# Variants of a minibinder against the phosphatase YihX

The target is alpha-D-glucose-1-phosphate phosphatase YihX from Planctomycetota.

Target sequence: MTTSFLYFDLGNVLLKFNNERAIRQVADLTGADHDQLAALMAGEREQDGLQWRFEAGEFSDDEFFEIVCREFSIAPDRAAFEVAASDMFEPIAESFALIPQLKAAGHRLGILSNTNAIHWRFLLDGRFAVLNDQFAEYVTSFDAQSMKPDRRIYDVAIEQAGVPASEVFFVDDKLVNVEGALAAGLDAVQYIGHEQLLFDLAARGIEVPC

Starting binder sequence: SDNLTPEEQAAYDRHRVAHFLRMLALFEQHINSLGNPKIKAKFDVLKAEALRKVKDPAQFHKDLDQIFRDFVAILH

Predicted starting complex, target first:
Amino acid sequence: MTTSFLYFDLGNVLLKFNNERAIRQVADLTGADHDQLAALMAGEREQDGLQWRFEAGEFSDDEFFEIVCREFSIAPDRAAFEVAASDMFEPIAESFALIPQLKAAGHRLGILSNTNAIHWRFLLDGRFAVLNDQFAEYVTSFDAQSMKPDRRIYDVAIEQAGVPASEVFFVDDKLVNVEGALAAGLDAVQYIGHEQLLFDLAARGIEVPC
Amino acid sequence: SDNLTPEEQAAYDRHRVAHFLRMLALFEQHINSLGNPKIKAKFDVLKAEALRKVKDPAQFHKDLDQIFRDFVAILH
């Protein structure tokens, strides 16, 4: 077995996140009703929610902002809104320590994430230097207009890695996303913890200092 | 996941055991490819121990991080 490229999910693999905190921060900033804002973002079914549709690339960040502003009759400062919507991520320390070690060992790394342009701008603005400095490729759902576990986002990831699909390794905390990657021909494991990830990497001949 | 019923927790524990056994087989293929009898001998001891422990999934889950660490350590 040969592994030539490693993709990492963001949420619950590299970063903890708290969507409830983001909704509260936006509600506090704008005066929008917290429960109505949460309902708009979540929808009656997940795929109907504004967040899912935004992350799928159905509309731009400008359109997303306009929709929220119109729905609640608000006009917040755009930069303040983006911070309030995004300032709820925290590094997973063991994962952040692992990434530079993998790069220093000569591995090519990428991010493969269901995310949106507002969060992405916040995450990549230099506050989390590991995200800026260590990755060769970035594949996001809003840019690909495809959400994991849909086949197309994995095809984009394989093309950007520039190696055969079977040589692409992917780790994600959600089993359905792992299953989608396997169906697309990637090698993939579910993230259940740092020690498990080290074991799965070692099984593939990928070692880092303890 | 948090807040699982006892039945859901038991299913989750069994799922984790199944995943471990699949990954252990992959790890063994890697160990064998190294061609190192000392590493293979250490692996065989840890494998036998882990296979005994998986018979109690709840206790296996509590030991799991140490089990992973022990396997990774034989490569160092």

All structures and binding outcomes here are computed predictions, and none has been checked by measurement.

## 1. Phe68Ser + Arg69Tyr + Phe71Tyr

In the binder's helix 3, Phe68 rests against target Glu195, Gln196 and Phe199, Arg69 forms a salt bridge with that glutamate, and Phe71 touches target Phe199. The candidate comes out far behind the starting design in the prediction. No reliable bound arrangement emerges, possibly because more polar side chains make poor neighbours for the target's phenyl ring. The starting design remains the parent sequence.

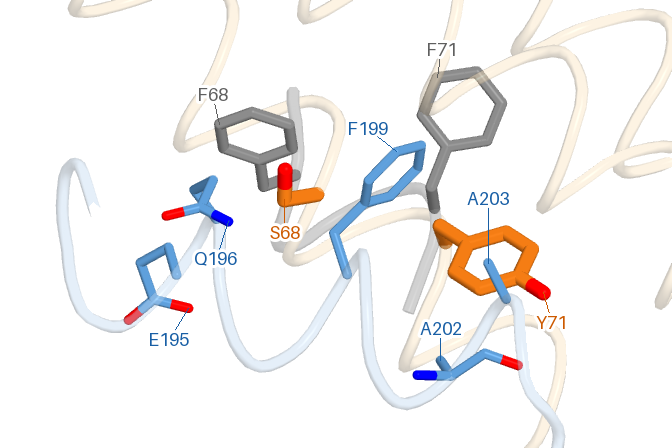
Phe68Ser and Phe71Tyr are overlaid on the parent's pose near target Glu195, Gln196 and Phe199, with old side chains gray, new ones orange and target residues blue. Only one of the repeated predictions is pictured each time, with dashes for its possible hydrogen bonds; the text counts only contacts that most of the models share.

## 2. Met23Gln

Met23, in the binder's helix 1, lies against target Phe199 and Asp200. With glutamine here, the design is predicted to bind far better and becomes the parent sequence.

Gln23 keeps both contacts and adds a hydrogen bond to target Arg204. Binder His15 and His19 gain hydrogen bonds to target Gln190 and Gln196, respectively, and His19 also meets target Val189. Glutamine probably suits this partly charged site because it combines a reach similar to methionine's with a polar amide tip.

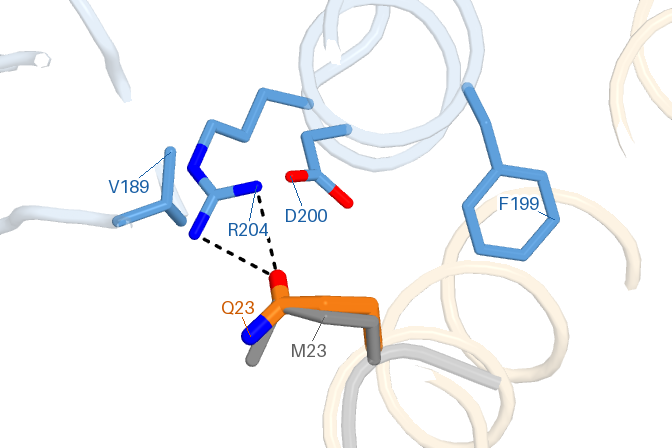
Met23Gln is shown among target Val189, Phe199, Asp200 and Arg204.

## 3. Asp65Tyr

Binder Asp65 sits in helix 3, touching target Glu195. The predicted effect is about neutral, and the parent sequence stays. Tyr65 reaches target Ile192 and hydrogen-bonds to its backbone, but binder His15 and His19 lose hydrogen bonds, so gains and losses may cancel.

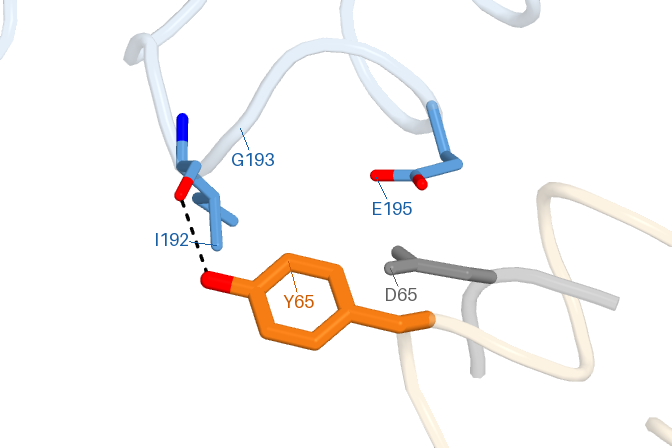
Asp65Tyr appears beside target Ile192, Gly193 and Glu195.

## 4. Leu26Phe + Asp65Lys + Phe68Asn

Binder Leu26, in helix 1, touches target Met1, Ala203 and Arg204. Binder Asp65 and Phe68 both meet target Glu195, with the ring extending to target Gln196 and Phe199. This candidate is expected to be a weaker binder.

Phe26 retains only target Met1. Lys65 forms no salt bridge with the neighbouring glutamate, while Asn68 keeps its partners and hydrogen-bonds to target Gln196, which loses its bond to binder His19. Reduced nonpolar packing may be the cost, though no single change can be blamed.

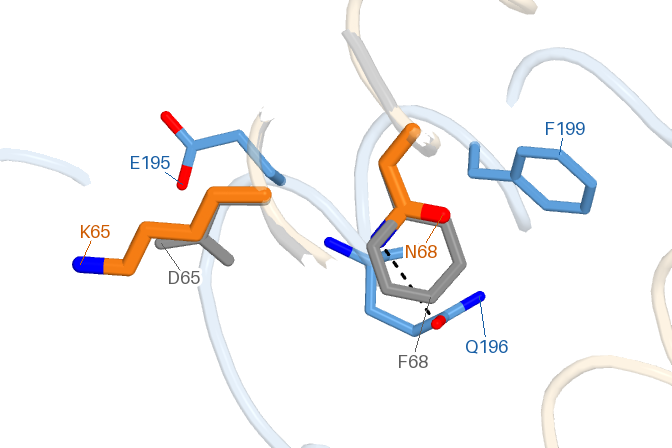
Phe68Asn and Asp65Lys are drawn with target Glu195, Gln196 and Phe199.

## 5. Gln23Tyr + Phe27Leu + Leu75His

In binder helix 1, Gln23 hydrogen-bonds to target Arg204, and Phe27 covers target Phe199, Ala202 and Ala203. Binder Leu75, at the end of helix 3, touches target Glu207. The predicted effect is strongly negative. The binder cannot be placed with confidence, so removal of the amide and of the ring at position 27 are only plausible causes.

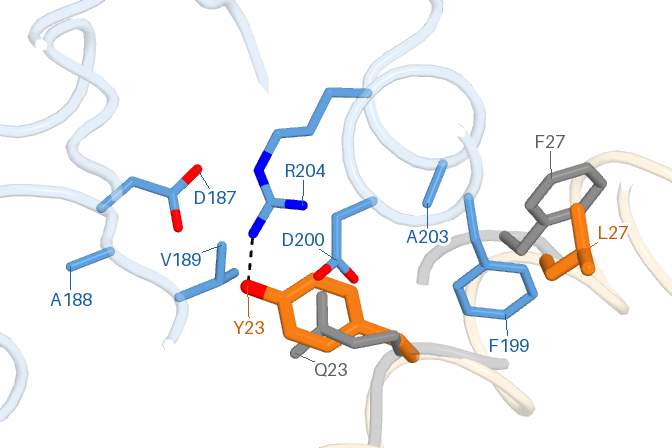
Gln23Tyr and Phe27Leu are shown near target Phe199, Asp200, Ala203 and Arg204.

## 6. Val72Ala + Leu75Ile

From binder helix 3, Val72 contacts target Leu198 and Phe199, and Leu75 contacts target Glu207. The candidate is predicted to bind much worse. Ala72 only grazes target Leu198 and Ala202, whereas Ile75 preserves the glutamate contact. Shortening residue 72 probably leaves hydrophobic surface uncovered, although the pair does not isolate that effect.

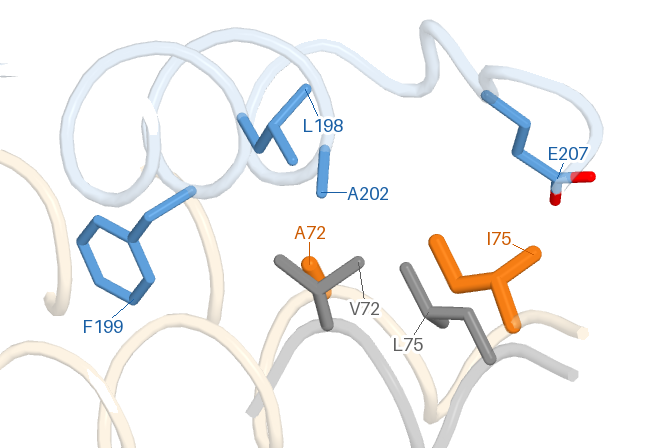
Val72Ala and Leu75Ile appear with target Leu198, Phe199, Ala202 and Glu207.

## 7. Phe27Ile + Phe68Ile + Arg69Tyr

Binder Phe27 and Phe68 approach target Phe199 from different helices, while binder Arg69 pairs with target Glu195. In the prediction, the combination falls far behind the parent sequence. It yields no dependable pose, so contacts cannot show whether losing either ring or the salt bridge matters most.

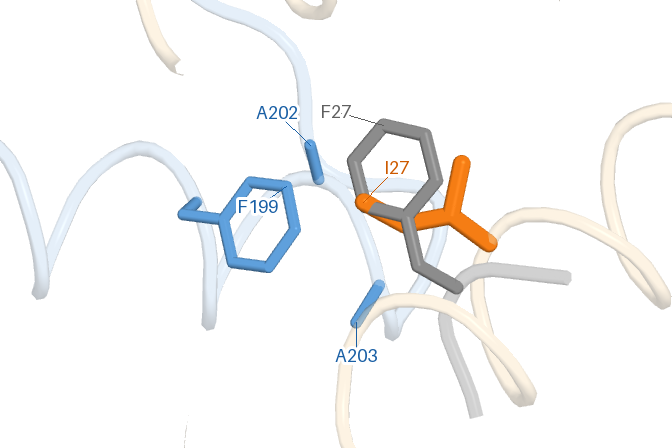
Phe27Ile is pictured near target Phe199, Ala202 and Ala203.

## 8. Phe68Ile + Phe71Val

Both of these rings in binder helix 3 touch target Phe199, and Phe68 also meets target Glu195 and Gln196. Replacing them is expected to give a weaker binder. The smaller side chains keep the same partners, but binder Val72 loses target Leu198, and binder His19 loses its hydrogen bond to target Gln196. Shrinking both residues together may loosen the surrounding fit.

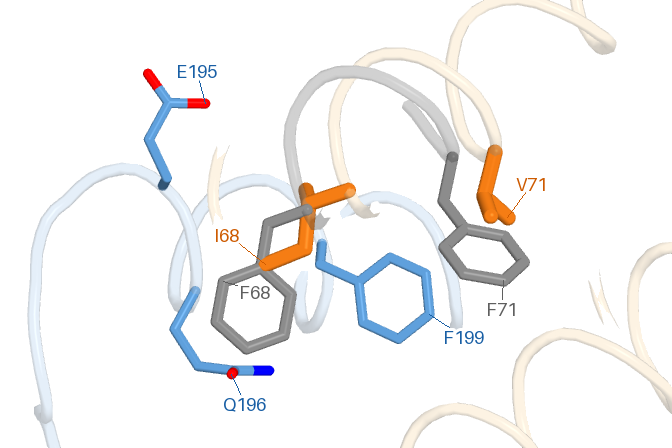
Phe68Ile and Phe71Val are shown against target Glu195, Gln196 and Phe199.

## 9. Phe27Ile

Here the only change is to the binder ring that spans target Phe199, Ala202 and Ala203. The predicted effect is large and negative.

Ile27 touches the same residues, while binder Leu24 loses target Phe199 and binder His30 gains a hydrogen bond to target Glu207. A short, branched side chain probably covers the shallow alanine surface less fully than a flat ring does. This change could by itself account for much of candidate 7's deficit.

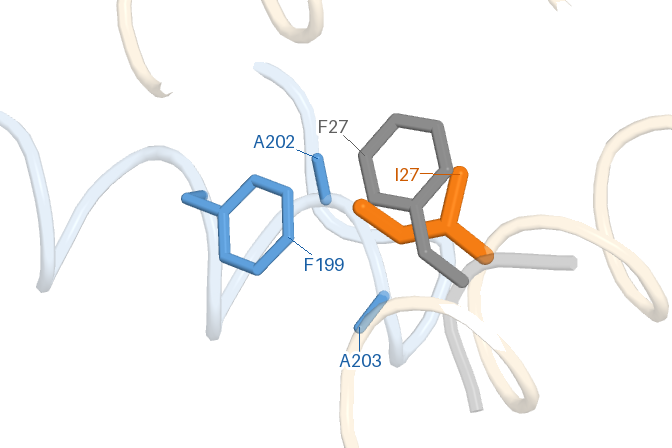
The single change Phe27Ile is drawn with target Phe199, Ala202 and Ala203.

## 10. Arg16Val + Phe27Tyr

Binder Arg16, in helix 1, leans on target Ile192, and binder Phe27 covers target Phe199, Ala202 and Ala203. The pair comes out ahead in the prediction, and both changes join Gln23 in the parent sequence.

Tyr27 preserves the ring's contacts, consistent with an aromatic preference. Val16 only brushes target Ile192, binder His19 loses its hydrogen bond to target Gln196, and binder Leu24 loosens from target Phe199. The contacts do not explain the gain.

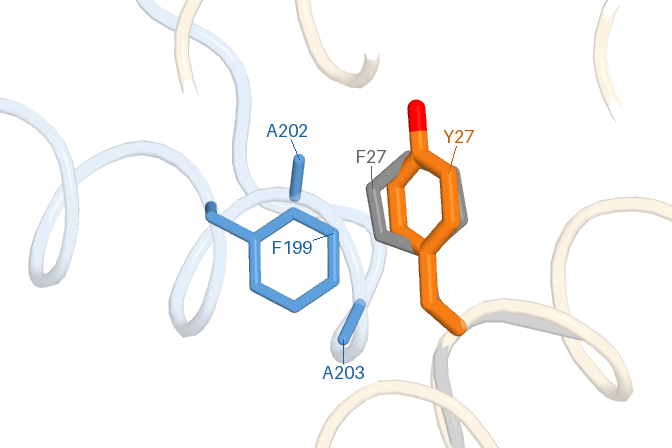
Phe27Tyr appears beside target Phe199, Ala202 and Ala203.

## 11. Leu24Trp

Leu24, in binder helix 1, now makes only glancing contact with target Phe199. The tryptophan variant is expected to be a much weaker binder.

Trp24 finds no lasting partner on the target. Binder Tyr27 gains a hydrogen bond to target Asp200, but binder His19 loses its own to that residue, as does His15 to target Gln190. The bulky indole may act indirectly, by disturbing how helix 1 sits.

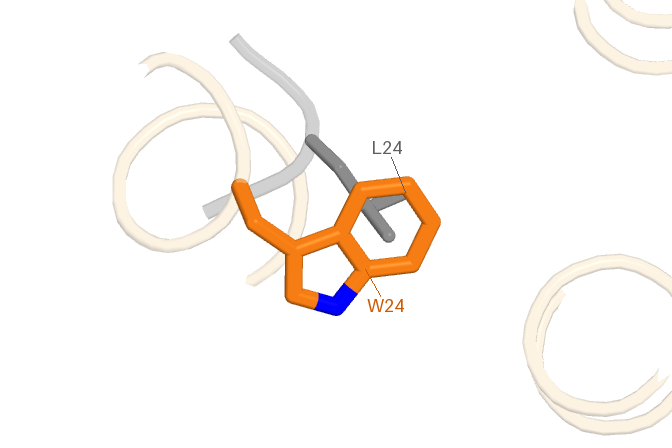
Leu24Trp is shown with the parent binder overlaid on the new pose and no target residue near enough to draw.

## 12. Phe20Ile + Leu26Phe

Along binder helix 1, Phe20 meets target Phe199, and Leu26 meets target Met1, Ala203 and Arg204. This candidate is predicted to bind far worse. Ile20 makes no stable target contact, and Phe26 again keeps only target Met1. Losing the contact between aromatic rings is a likely cost, but either change could contribute.

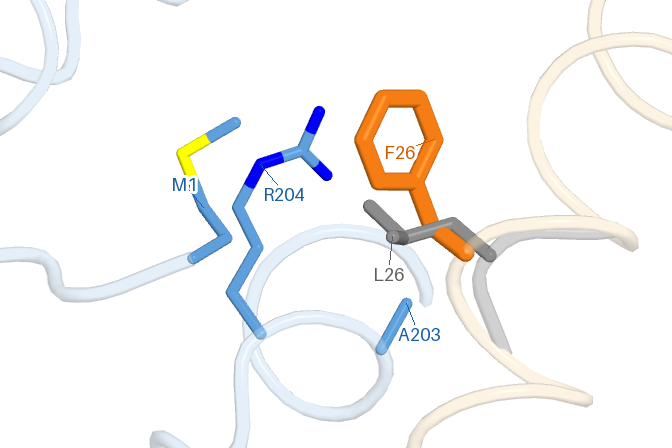
Leu26Phe is drawn with target Met1, Ala203 and Arg204.

## 13. His30Tyr + Phe68Ala

Binder His30, in helix 1, touches target Ala203 and Gly205, while binder Phe68 spans target Glu195, Gln196 and Phe199. The prediction puts the candidate far behind.

The binder shifts on the target, with Tyr30 against target Ala202 and Ala203 and Ala68 reaching only target Gln196. Binder His15 also loses its hydrogen bond. Adding bulk to one helix while removing it from the other may tip the binder out of position.

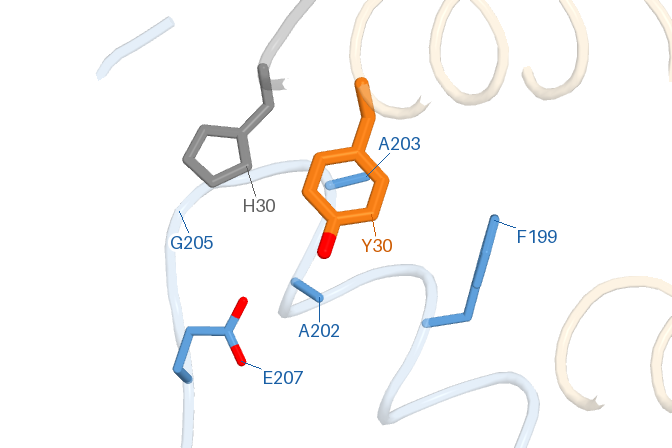
His30Tyr is shown near target Ala202, Ala203 and Gly205.

## 14. His15Glu + Tyr27Phe + Phe68Val

Binder His15, in helix 1, touches target Leu175 and hydrogen-bonds to target Gln190. Binder Tyr27 and Phe68 both border target Phe199. The candidate is expected to be a stronger binder and becomes the parent sequence.

Glu15 only skims the histidine's former partners, while Phe27 and Val68 keep their predecessors' contacts. Binder Leu24 regains target Phe199 and binder His19 meets target Gln190, though binder Val72 loses target Leu198. The gain cannot be assigned to one change, but position 68 evidently needs no ring in this setting.

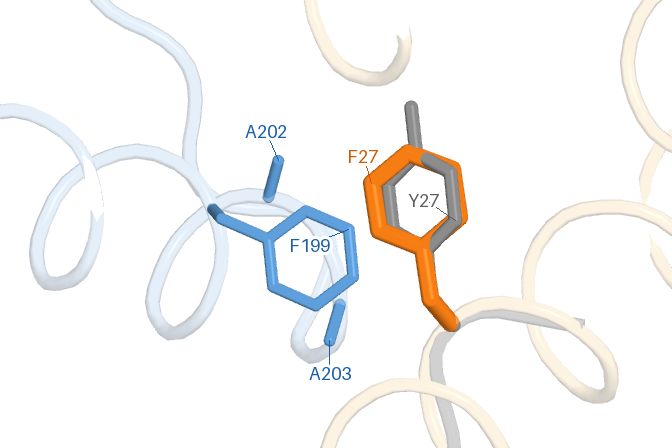
Tyr27Phe appears with target Phe199, Ala202 and Ala203.

## 15. Gln23Ile + Phe27Met + Val68Arg

Each of these binder residues touches target Phe199, and Gln23 also bonds to target Arg204. The predicted effect is negative. Ile23 cannot form that hydrogen bond, Met27 keeps its neighbours without a ring, and Arg68 loses target Glu195 despite their opposite charges. Binder Val16 and His19 also part from target Ile192, so several losses probably add up.

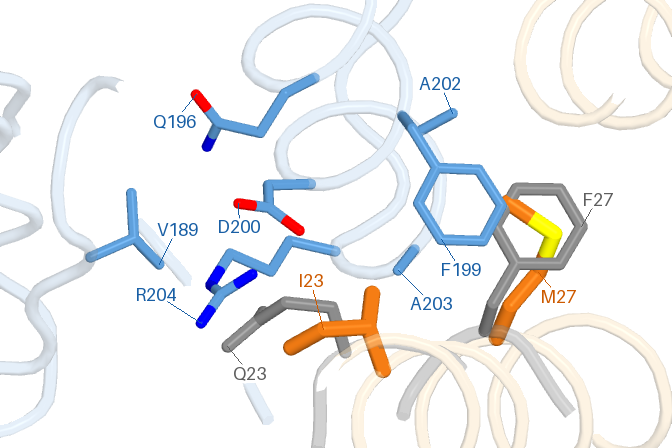
Gln23Ile and Phe27Met are drawn near target Phe199, Asp200, Ala202, Ala203 and Arg204.

## 16. Arg69Val

Arg69, in binder helix 3, forms the salt bridge to target Glu195. Predicted binding is essentially unchanged, and the parent sequence is retained. Val69 still touches the glutamate, suggesting that the charge pair adds little, as is common when water competes for both partners.

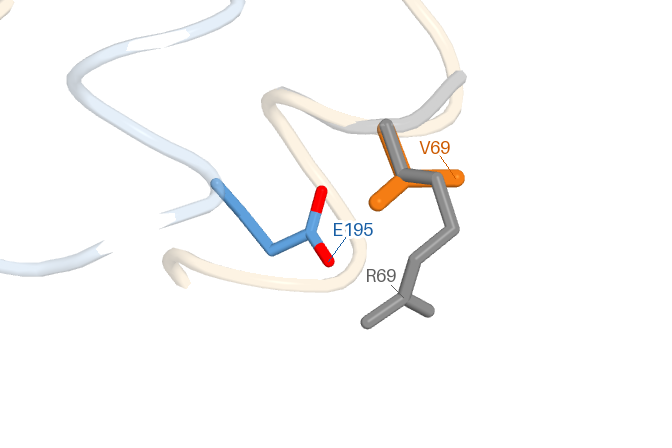
Arg69Val is shown beside target Glu195.

## What the target asks of a binder

The best design is candidate 14, which differs from the start by His15Glu + Arg16Val + Met23Gln + Phe68Val and is predicted to bind far better.

Final binder sequence: SDNLTPEEQAAYDREVVAHFLRQLALFEQHINSLGNPKIKAKFDVLKAEALRKVKDPAQFHKDLDQIVRDFVAILH

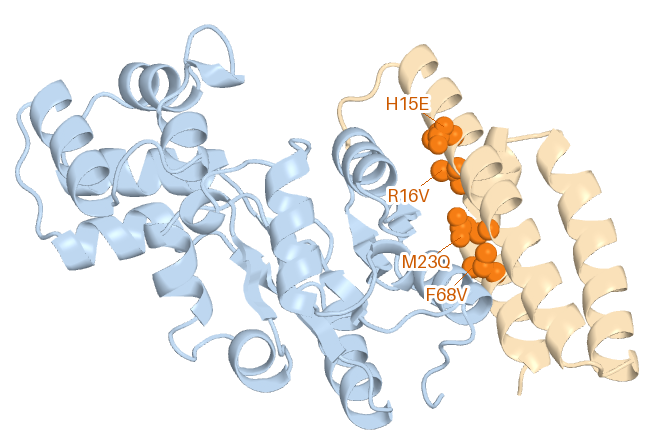
The final complex has the target in pale blue and the binder in pale orange, with side chains that differ from the start as orange spheres.

The predictions favor a hydrophobic enclosure around target Phe199, built from binder Phe20, Leu24 and Phe27 in helix 1 and Val68, Phe71 and Val72 in helix 3. The clearest preferences on the binder are an aromatic ring at position 27 and glutamine at 23, which packs while hydrogen-bonding to target Arg204. Binder His19 extends this polar edge to target Asp200. Position 68 accepts valine, and positions 65 and 69 each tolerate the uncharged replacement tried alone.

The predictions disfavor isoleucine at binder position 27 and tryptophan at 24. Combined changes also argue, less directly, against shrinking residues 20, 71 or 72, enlarging 26, or placing alanine or a polar side chain at 68.